# Variants of a minibinder against Arabidopsis eL33y

The target is large ribosomal subunit protein eL33y from Arabidopsis thaliana.

Target sequence: MVKGRQGERVRLYVRGTILGYKRSKSNQYPNTSLVQIEGVNTQEEVNWYKGKRMAYIYKAKTKKNGSHYRCIWGKVTRPHGNSGVVRAKFTSNLPPKSMGSRVRVFMYPSNI

Starting binder sequence: QDQLVDYLIQFLNYMSEGDDEGFEELADEVRRYIRDVEERGIVLAEYEKEIIDFIEELIELQEQ

This is the structural model for those sequences.
Amino acid sequence: MVKGRQGERVRLYVRGTILGYKRSKSNQYPNTSLVQIEGVNTQEEVNWYKGKRMAYIYKAKTKKNGSHYRCIWGKVTRPHGNSGVVRAKFTSNLPPKSMGSRVRVFMYPSNI
Amino acid sequence: QDQLVDYLIQFLNYMSEGDDEGFEELADEVRRYIRDVEERGIVLAEYEKEIIDFIEELIELQEQ
Repeated sequence: MVKGRQGERVRLYVRGTILGYKRSKSNQYPNTSLVQIEGVNTQEEVNWYKGKRMAYIYKAKTKKNGSHYRCIWGKVTRPHGNSGVVRAKFTSNLPPKSMGSRVRVFMYPSNI
Repeated sequence: QDQLVDYLIQFLNYMSEGDDEGFEELADEVRRYIRDVEERGIVLAEYEKEIIDFIEELIELQEQ
């Protein structure tokens, strides 16, 4: 099979899907969201991604003559459960329409 | 090699900040860099080609 743990080899990024917000009783932390990274199914695989950055790229209506694409940076912080879902902190609130959308989870050259 | 990763990060930072002028200036710089690499006959690794493809995608998105 041609899937799974391919992202650590020579790939620049893997795809992820935004699953939802991780709500805390405290508002002292930056926004945390849940992300499913393609091909990541175990907590051990999530640990490889800790500290990796991700980009949510979306089309914004910030110009008079049209739309511009913008980016919200996020970073993988820790596993969420045992099924491969990650917790990620984003530098600003993800809009609600980002739920179900893709993010690009950057791998950079392998450290092995 | 590291130069391409740095370029990509800079593109995404400009997009995060909404700095369209910085993005455009960087696009011009990167085009010159890629042309120089091609003229010198440098063989790029697969992940470097992937970075270039992604940068070109970002440029296309911003030119819409």

All structures and outcomes here are computed predictions, not laboratory measurements.

## 1. M15N

Binder M15, in helix 1, rests against target Y69 and R70. With asparagine there, the mutant is predicted to bind far more weakly and cannot be placed reliably on the target. A short amide probably cannot replace methionine's long nonpolar surface.

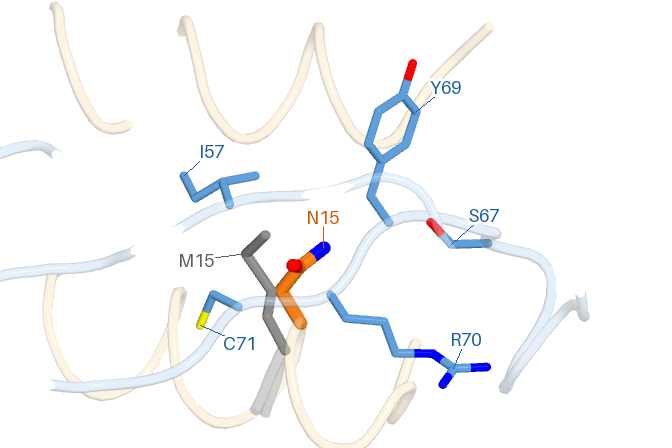
M15N beside target Y69, R70 and C71, with the old side chain gray, the new one orange and target residues blue. Each close-up shows one of several predicted models, with close polar atoms joined by dashes; the text counts only contacts that most of the models share.

## 2. S16V, G18Q, E57Q, Q62H

Binder S16 and Q62 hydrogen-bond to the target backbone at C71 and Y69, respectively. G18 grazes target R70, and E57 forms a salt bridge with target R104. The predicted effect is strongly negative, and no dependable pose emerges. Lost backbone bonds may contribute, but no edit can be singled out.

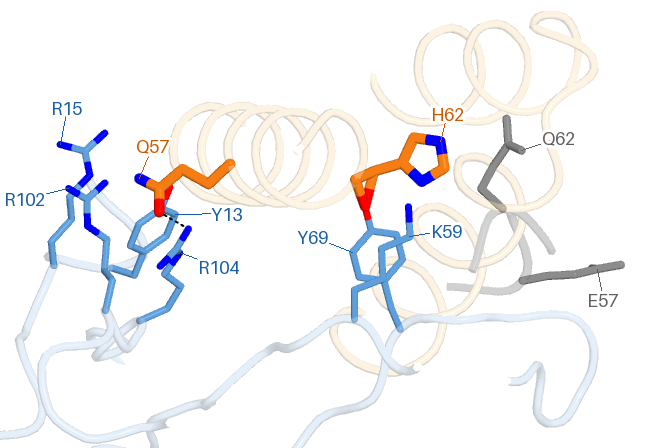
E57Q and Q62H, with the old binder overlaid on the new pose, among target residues including Y69 and R104.

## 3. E57W

Tryptophan replaces the helix 3 glutamate that pairs with target R104. The modelled interface improves, and this mutant becomes the parent. W57 lies against target I57 and R104, suggesting that a broad ring covering nonpolar surface and an arginine can more than repay the lost salt bridge.

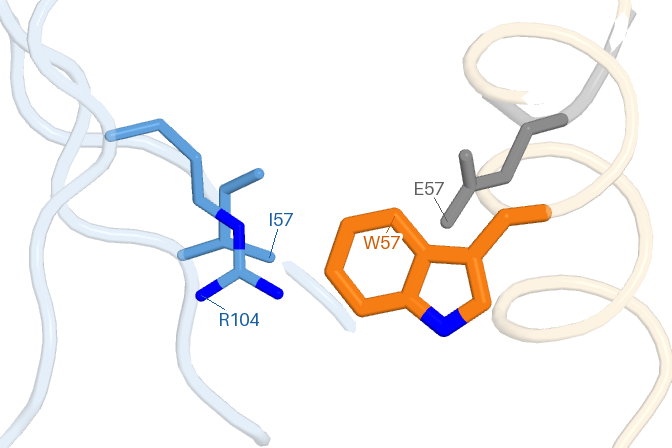
E57W beside target I57 and R104.

## 4. E46Y, I51W, W57D, Q62A

Along helix 3, E46 skims target R9, I51 touches target L12, W57 covers target I57 and R104, and Q62 bonds to the backbone of target Y69. The edits are predicted to destabilize the complex severely, leaving its arrangement uncertain. Crowding at position 51 and lost contacts at 57 and 62 are all plausible causes.

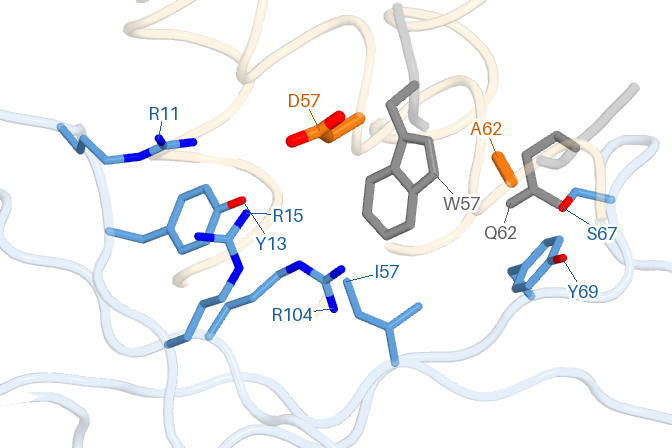
Q62A and W57D with target I57, S67, Y69 and R104.

## 5. Q1D, I9M, E46Y, I51A

Binder Q1 has no lasting contact, while I9 in helix 1 meets target Y108. E46 lightly touches target R9, and I51 leans on target L12. This mutant is predicted to bind more tightly, and all four edits are carried forward.

M9 reaches target W73 and F106, and Y46 lies along target R9 and R11. A51 only grazes target L12, which binder V5 now contacts. Flexible methionine may fit the aromatic patch well, and tyrosine offers arginines a flat face, but the credit cannot be divided.

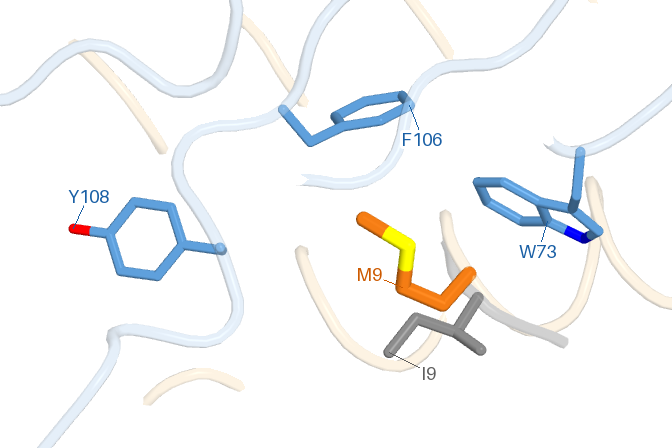
I9M among target W73, F106 and Y108.

## 6. F54V

In helix 3, F54 sits among target Y13, I57, R104 and F106. Valine leaves predicted binding essentially unchanged, so the parent stays. V54 retains only target Y13, while binder D6 and M9 gain contacts with target Y108, and D20 with target N65. These gains may offset the missing ring.

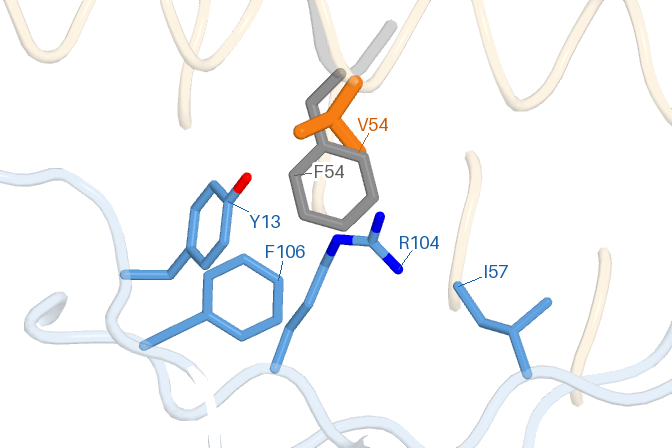
F54V with target Y13, I57, R104 and F106.

## 7. L12F, E50Y, Q64L

Binder L12 nestles among target I57, C71, W73 and F106. E50 pairs with target R11 and hydrogen-bonds to the backbone of target L12, while Q64 brushes target Y69. The modelled interface deteriorates sharply, with no reliable pose. Phenylalanine may overfill the leucine's site, or tyrosine may disrupt the polar bonds at position 50.

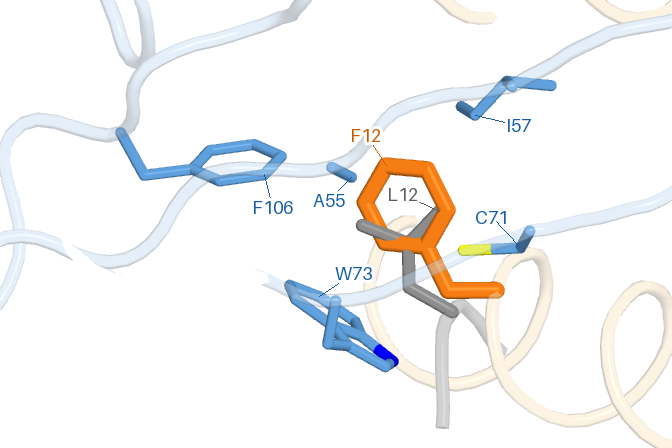
L12F with target A55, I57, C71, W73 and F106.

## 8. V5M, M9I, A51I

Binder V5 touches target L12 and Y108, M9 meets target W73 and F106, and A51 skims target L12. The combination is predicted to diminish binding. M5 keeps only target Y108 and I9 only target W73, although I51 regains packing against target L12. A poorer fit of helix 1 may outweigh that gain.

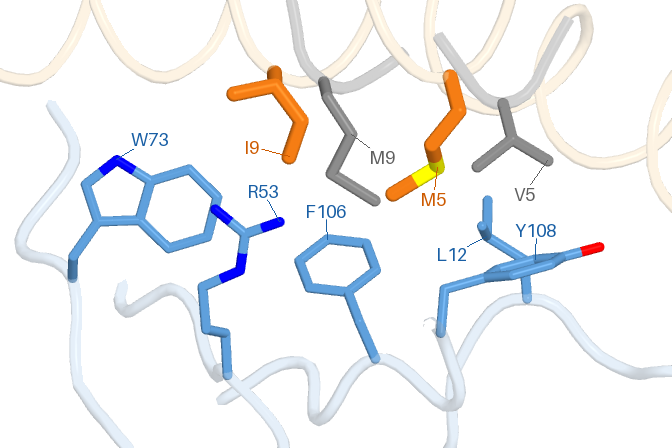
M9I and V5M with target L12, W73, F106 and Y108.

## 9. G18E, Y46E, W57E, Q64M

Binder G18 and Q64 graze target R70 and Y69, respectively. Y46 lies on target R9 and R11, and W57 on target I57 and R104. The predicted effect is roughly neutral, and the parent is retained. E46 loses the arginine contacts, but E18 meets target R70, and salt bridges join E57 to target R104 and binder D2 to target R9. Gains and losses seem to cancel.

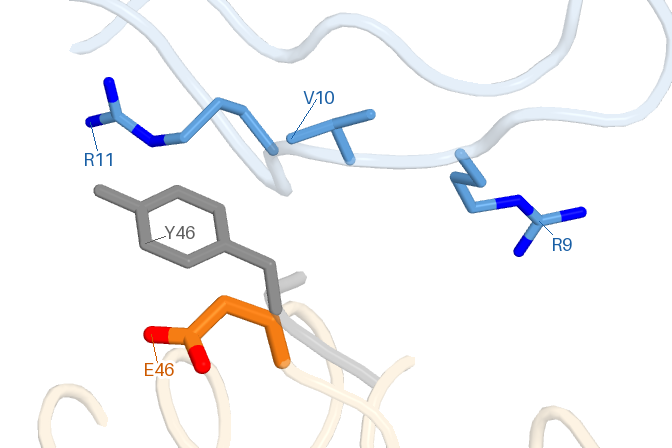
Y46E beside target R9, V10 and R11.

## 10. V5L, W57F, L61I

Binder V5 contacts target L12 and Y108, W57 covers target I57 and R104, and L61 rests on target Y69. The mutant is predicted to bind more weakly. I61 keeps its partner, but L5 loses target L12 and F57 scarcely reaches target R104. Shape appears to matter even when nonpolar character is preserved.

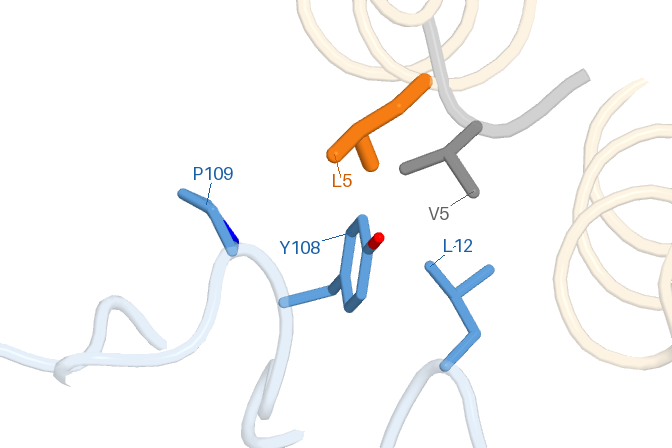
V5L with target L12, Y108 and P109.

## 11. E24K, V30A, W57E

E24 and V30, in helix 2, make no persistent target contact, whereas W57 lies against target I57 and R104. These edits are predicted to stabilize the complex slightly, and the mutant becomes the parent.

E57 restores the salt bridge to target R104, K24 brushes target G66, and A30 remains uninvolved. Since tryptophan alone outperforms glutamate in mutant 3, the gain may reflect the helix 2 edits or the changed parent. The contacts do not settle it.

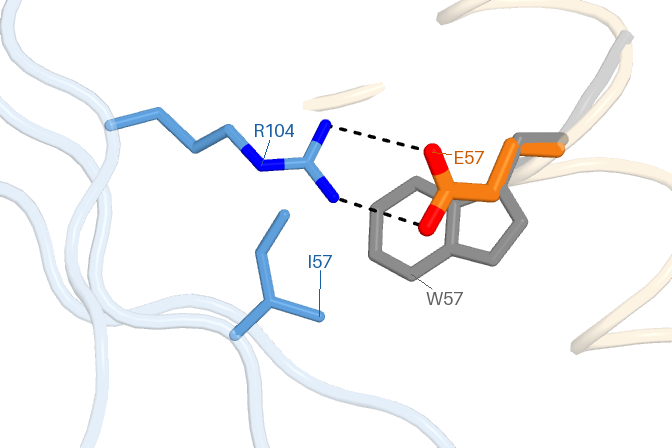
W57E beside target I57 and R104.

## 12. E50L

Binder E50 forms a salt bridge with target R11 and a hydrogen bond to the backbone of target L12. Leucine is predicted to diminish binding greatly. It still touches target L12 but makes neither polar bond, which suggests that packing alone is insufficient here.

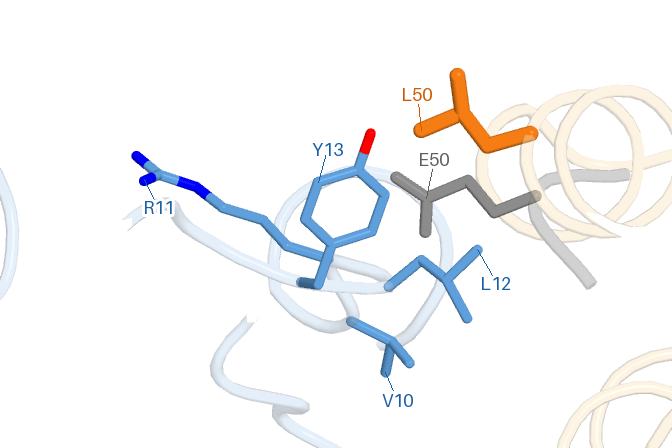
E50L with target V10, R11, L12 and Y13.

## 13. D2I, S16I, Q64V

Near the binder's N terminus, D2 hydrogen-bonds to target Y108. S16 sits against target C71, and Q64 skims target Y69. Predicted binding is much weaker, and the pose is unresolved. As in mutant 2, a branched side chain at position 16 may crowd target C71, though neither mutant isolates that edit.

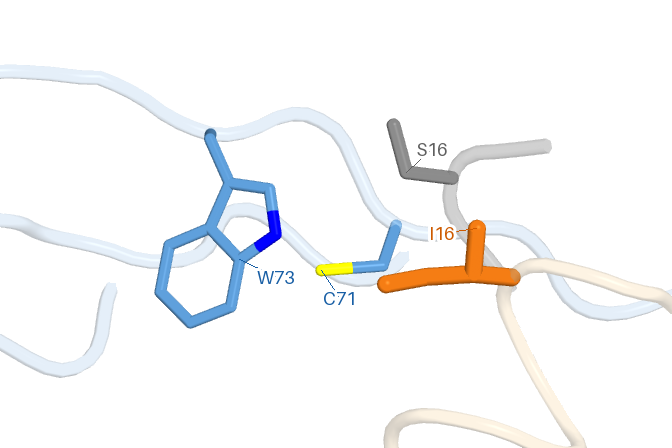
S16I with target C71 and W73.

## 14. N13F

In helix 1, N13 hydrogen-bonds to target W73. The predicted effect of phenylalanine is probably negative. F13 finds no steady partner, so the edit seems to surrender a polar bond without gaining aromatic stacking.

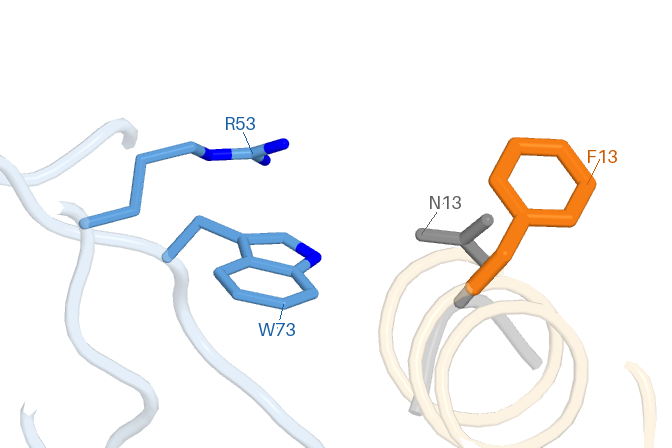
N13F with target R53 and W73.

## 15. D36S, Y46E, E50Q

Binder D36 has no regular contact, Y46 lies along target R9 and R11, and E50 bonds to target R11 and L12. The modelled interface deteriorates slightly. S36 stays uninvolved, and E46 forms a salt bridge with target R9. Q50 loses its charge pairing but keeps the hydrogen bond to the backbone of target L12, which may explain why this mutant fares better than E50L.

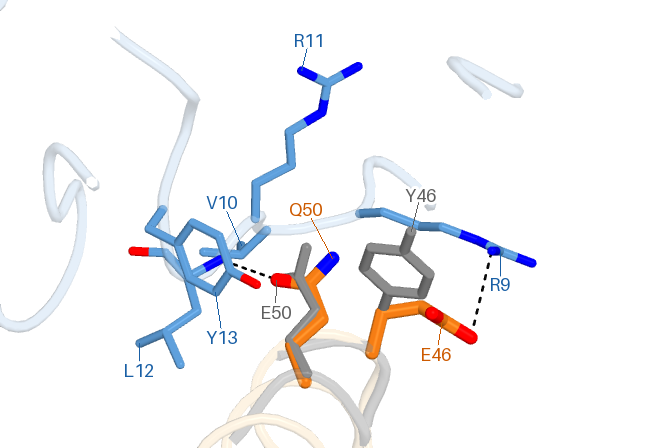
E50Q and Y46E along target R9 through Y13.

## 16. D2W, N13Y, E50W

Binder D2, N13 and E50 hydrogen-bond to target Y108, W73 and the L12 backbone, respectively, and E50 also pairs with target R11. The aromatic replacements are predicted to destabilize the complex greatly. W2 touches target Y108 and I112, W50 spreads over target R11 through Y13, and binder Y13 grazes target W73. The added packing apparently cannot replace the lost polar bonds.

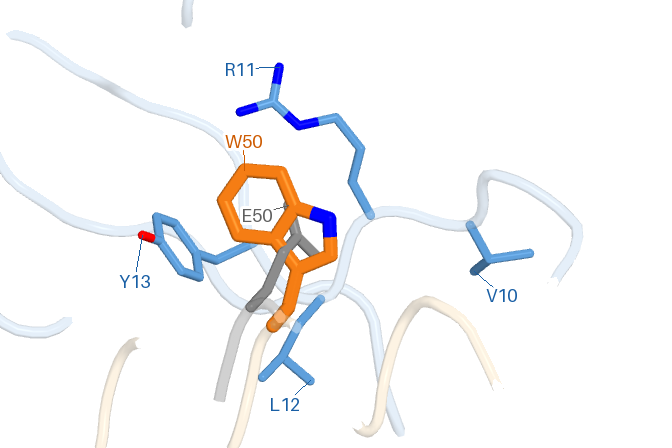
E50W with target V10, R11, L12 and Y13.

## 17. D2S, V5M, Y46E, A51I

Binder D2 and V5 meet target Y108, V5 and more faintly A51 touch target L12, and Y46 covers target R9 and R11. The predicted effect is negative. S2 and E46 lack stable contacts, while M5 and I51 both lean on target L12. Binder L12 loses target I57 and C71, hinting that the added bulk displaces helix 1.

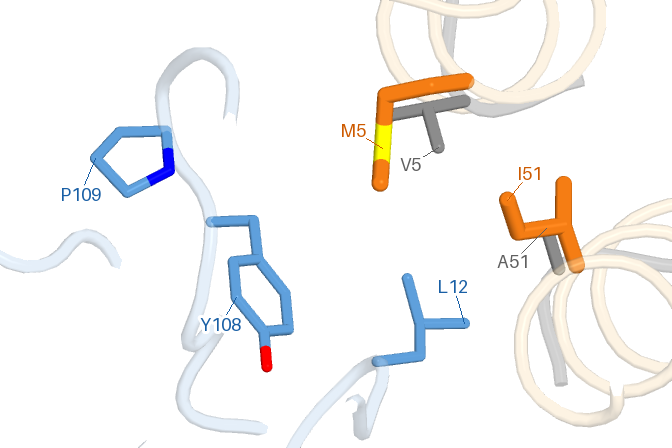
V5M and A51I with target L12, Y108 and P109.

## 18. M15R

Arginine replaces the helix 1 methionine that rests on target Y69 and R70. The mutant is predicted to bind more weakly. R15 keeps those partners, adds target C71 and bonds to the backbone of target Y69. However, binder L8 loses target F106, and binder L12 loses target I57 and C71. Arginine seems to supply the reach that asparagine lacks, at the cost of neighboring packing.

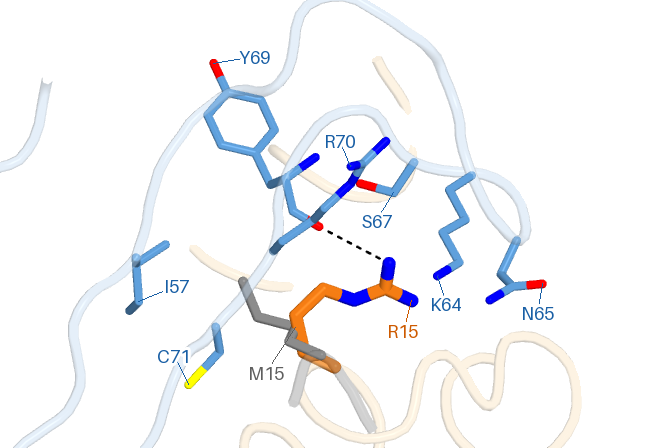
M15R among target I57, Y69, R70 and C71.

## What the predictions favor

Mutant 11 is the best design overall and is predicted to bind far more tightly than the start. It carries Q1D, I9M, E24K, V30A, E46Y and I51A, with position 57 back at glutamate.

Final binder sequence: DDQLVDYLMQFLNYMSEGDDEGFKELADEARRYIRDVEERGIVLAYYEKEAIDFIEELIELQEQ

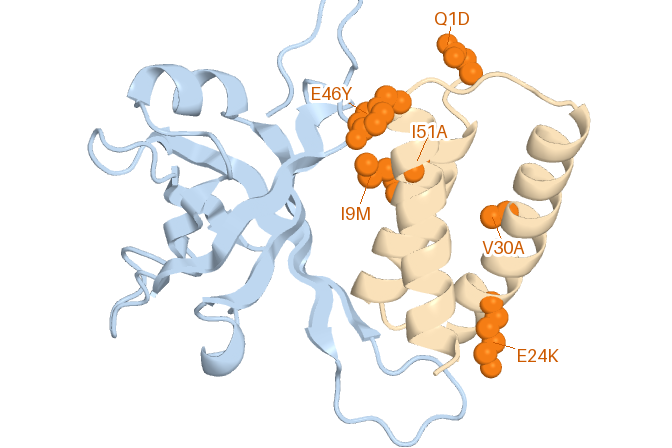
The final complex, with the target pale blue, the binder pale orange and side chains that differ from the start as orange spheres.

On helix 1, the predictions favor well-fitted nonpolar side chains. Binder M15, against target Y69 and R70, has the most direct support. Combined edits also favor valine at 5, methionine at 9 and leucine at 12, facing the surface around target W73, F106 and Y108, and a small residue at 16. Binder N13 probably helps through its hydrogen bond to target W73.

On helix 3, position 50 calls for a hydrogen-bond partner for the backbone of target L12, preferably glutamate, which also pairs with target R11. Tyrosine at 46 and alanine at 51 belong to a favored combination. Position 54 tolerates valine, and 57 accepts tryptophan or glutamate. Binder D2, D20, Y47, L61 and Q62 also line the modelled interface, though none is tested alone.

The predictions disfavor asparagine or arginine at 15 and nonpolar or aromatic residues at 50. With less certainty, they also argue against extra bulk at 5, 12, 16 and 51, and against trading hydrogen bonds for aromatic rings at 2 and 13.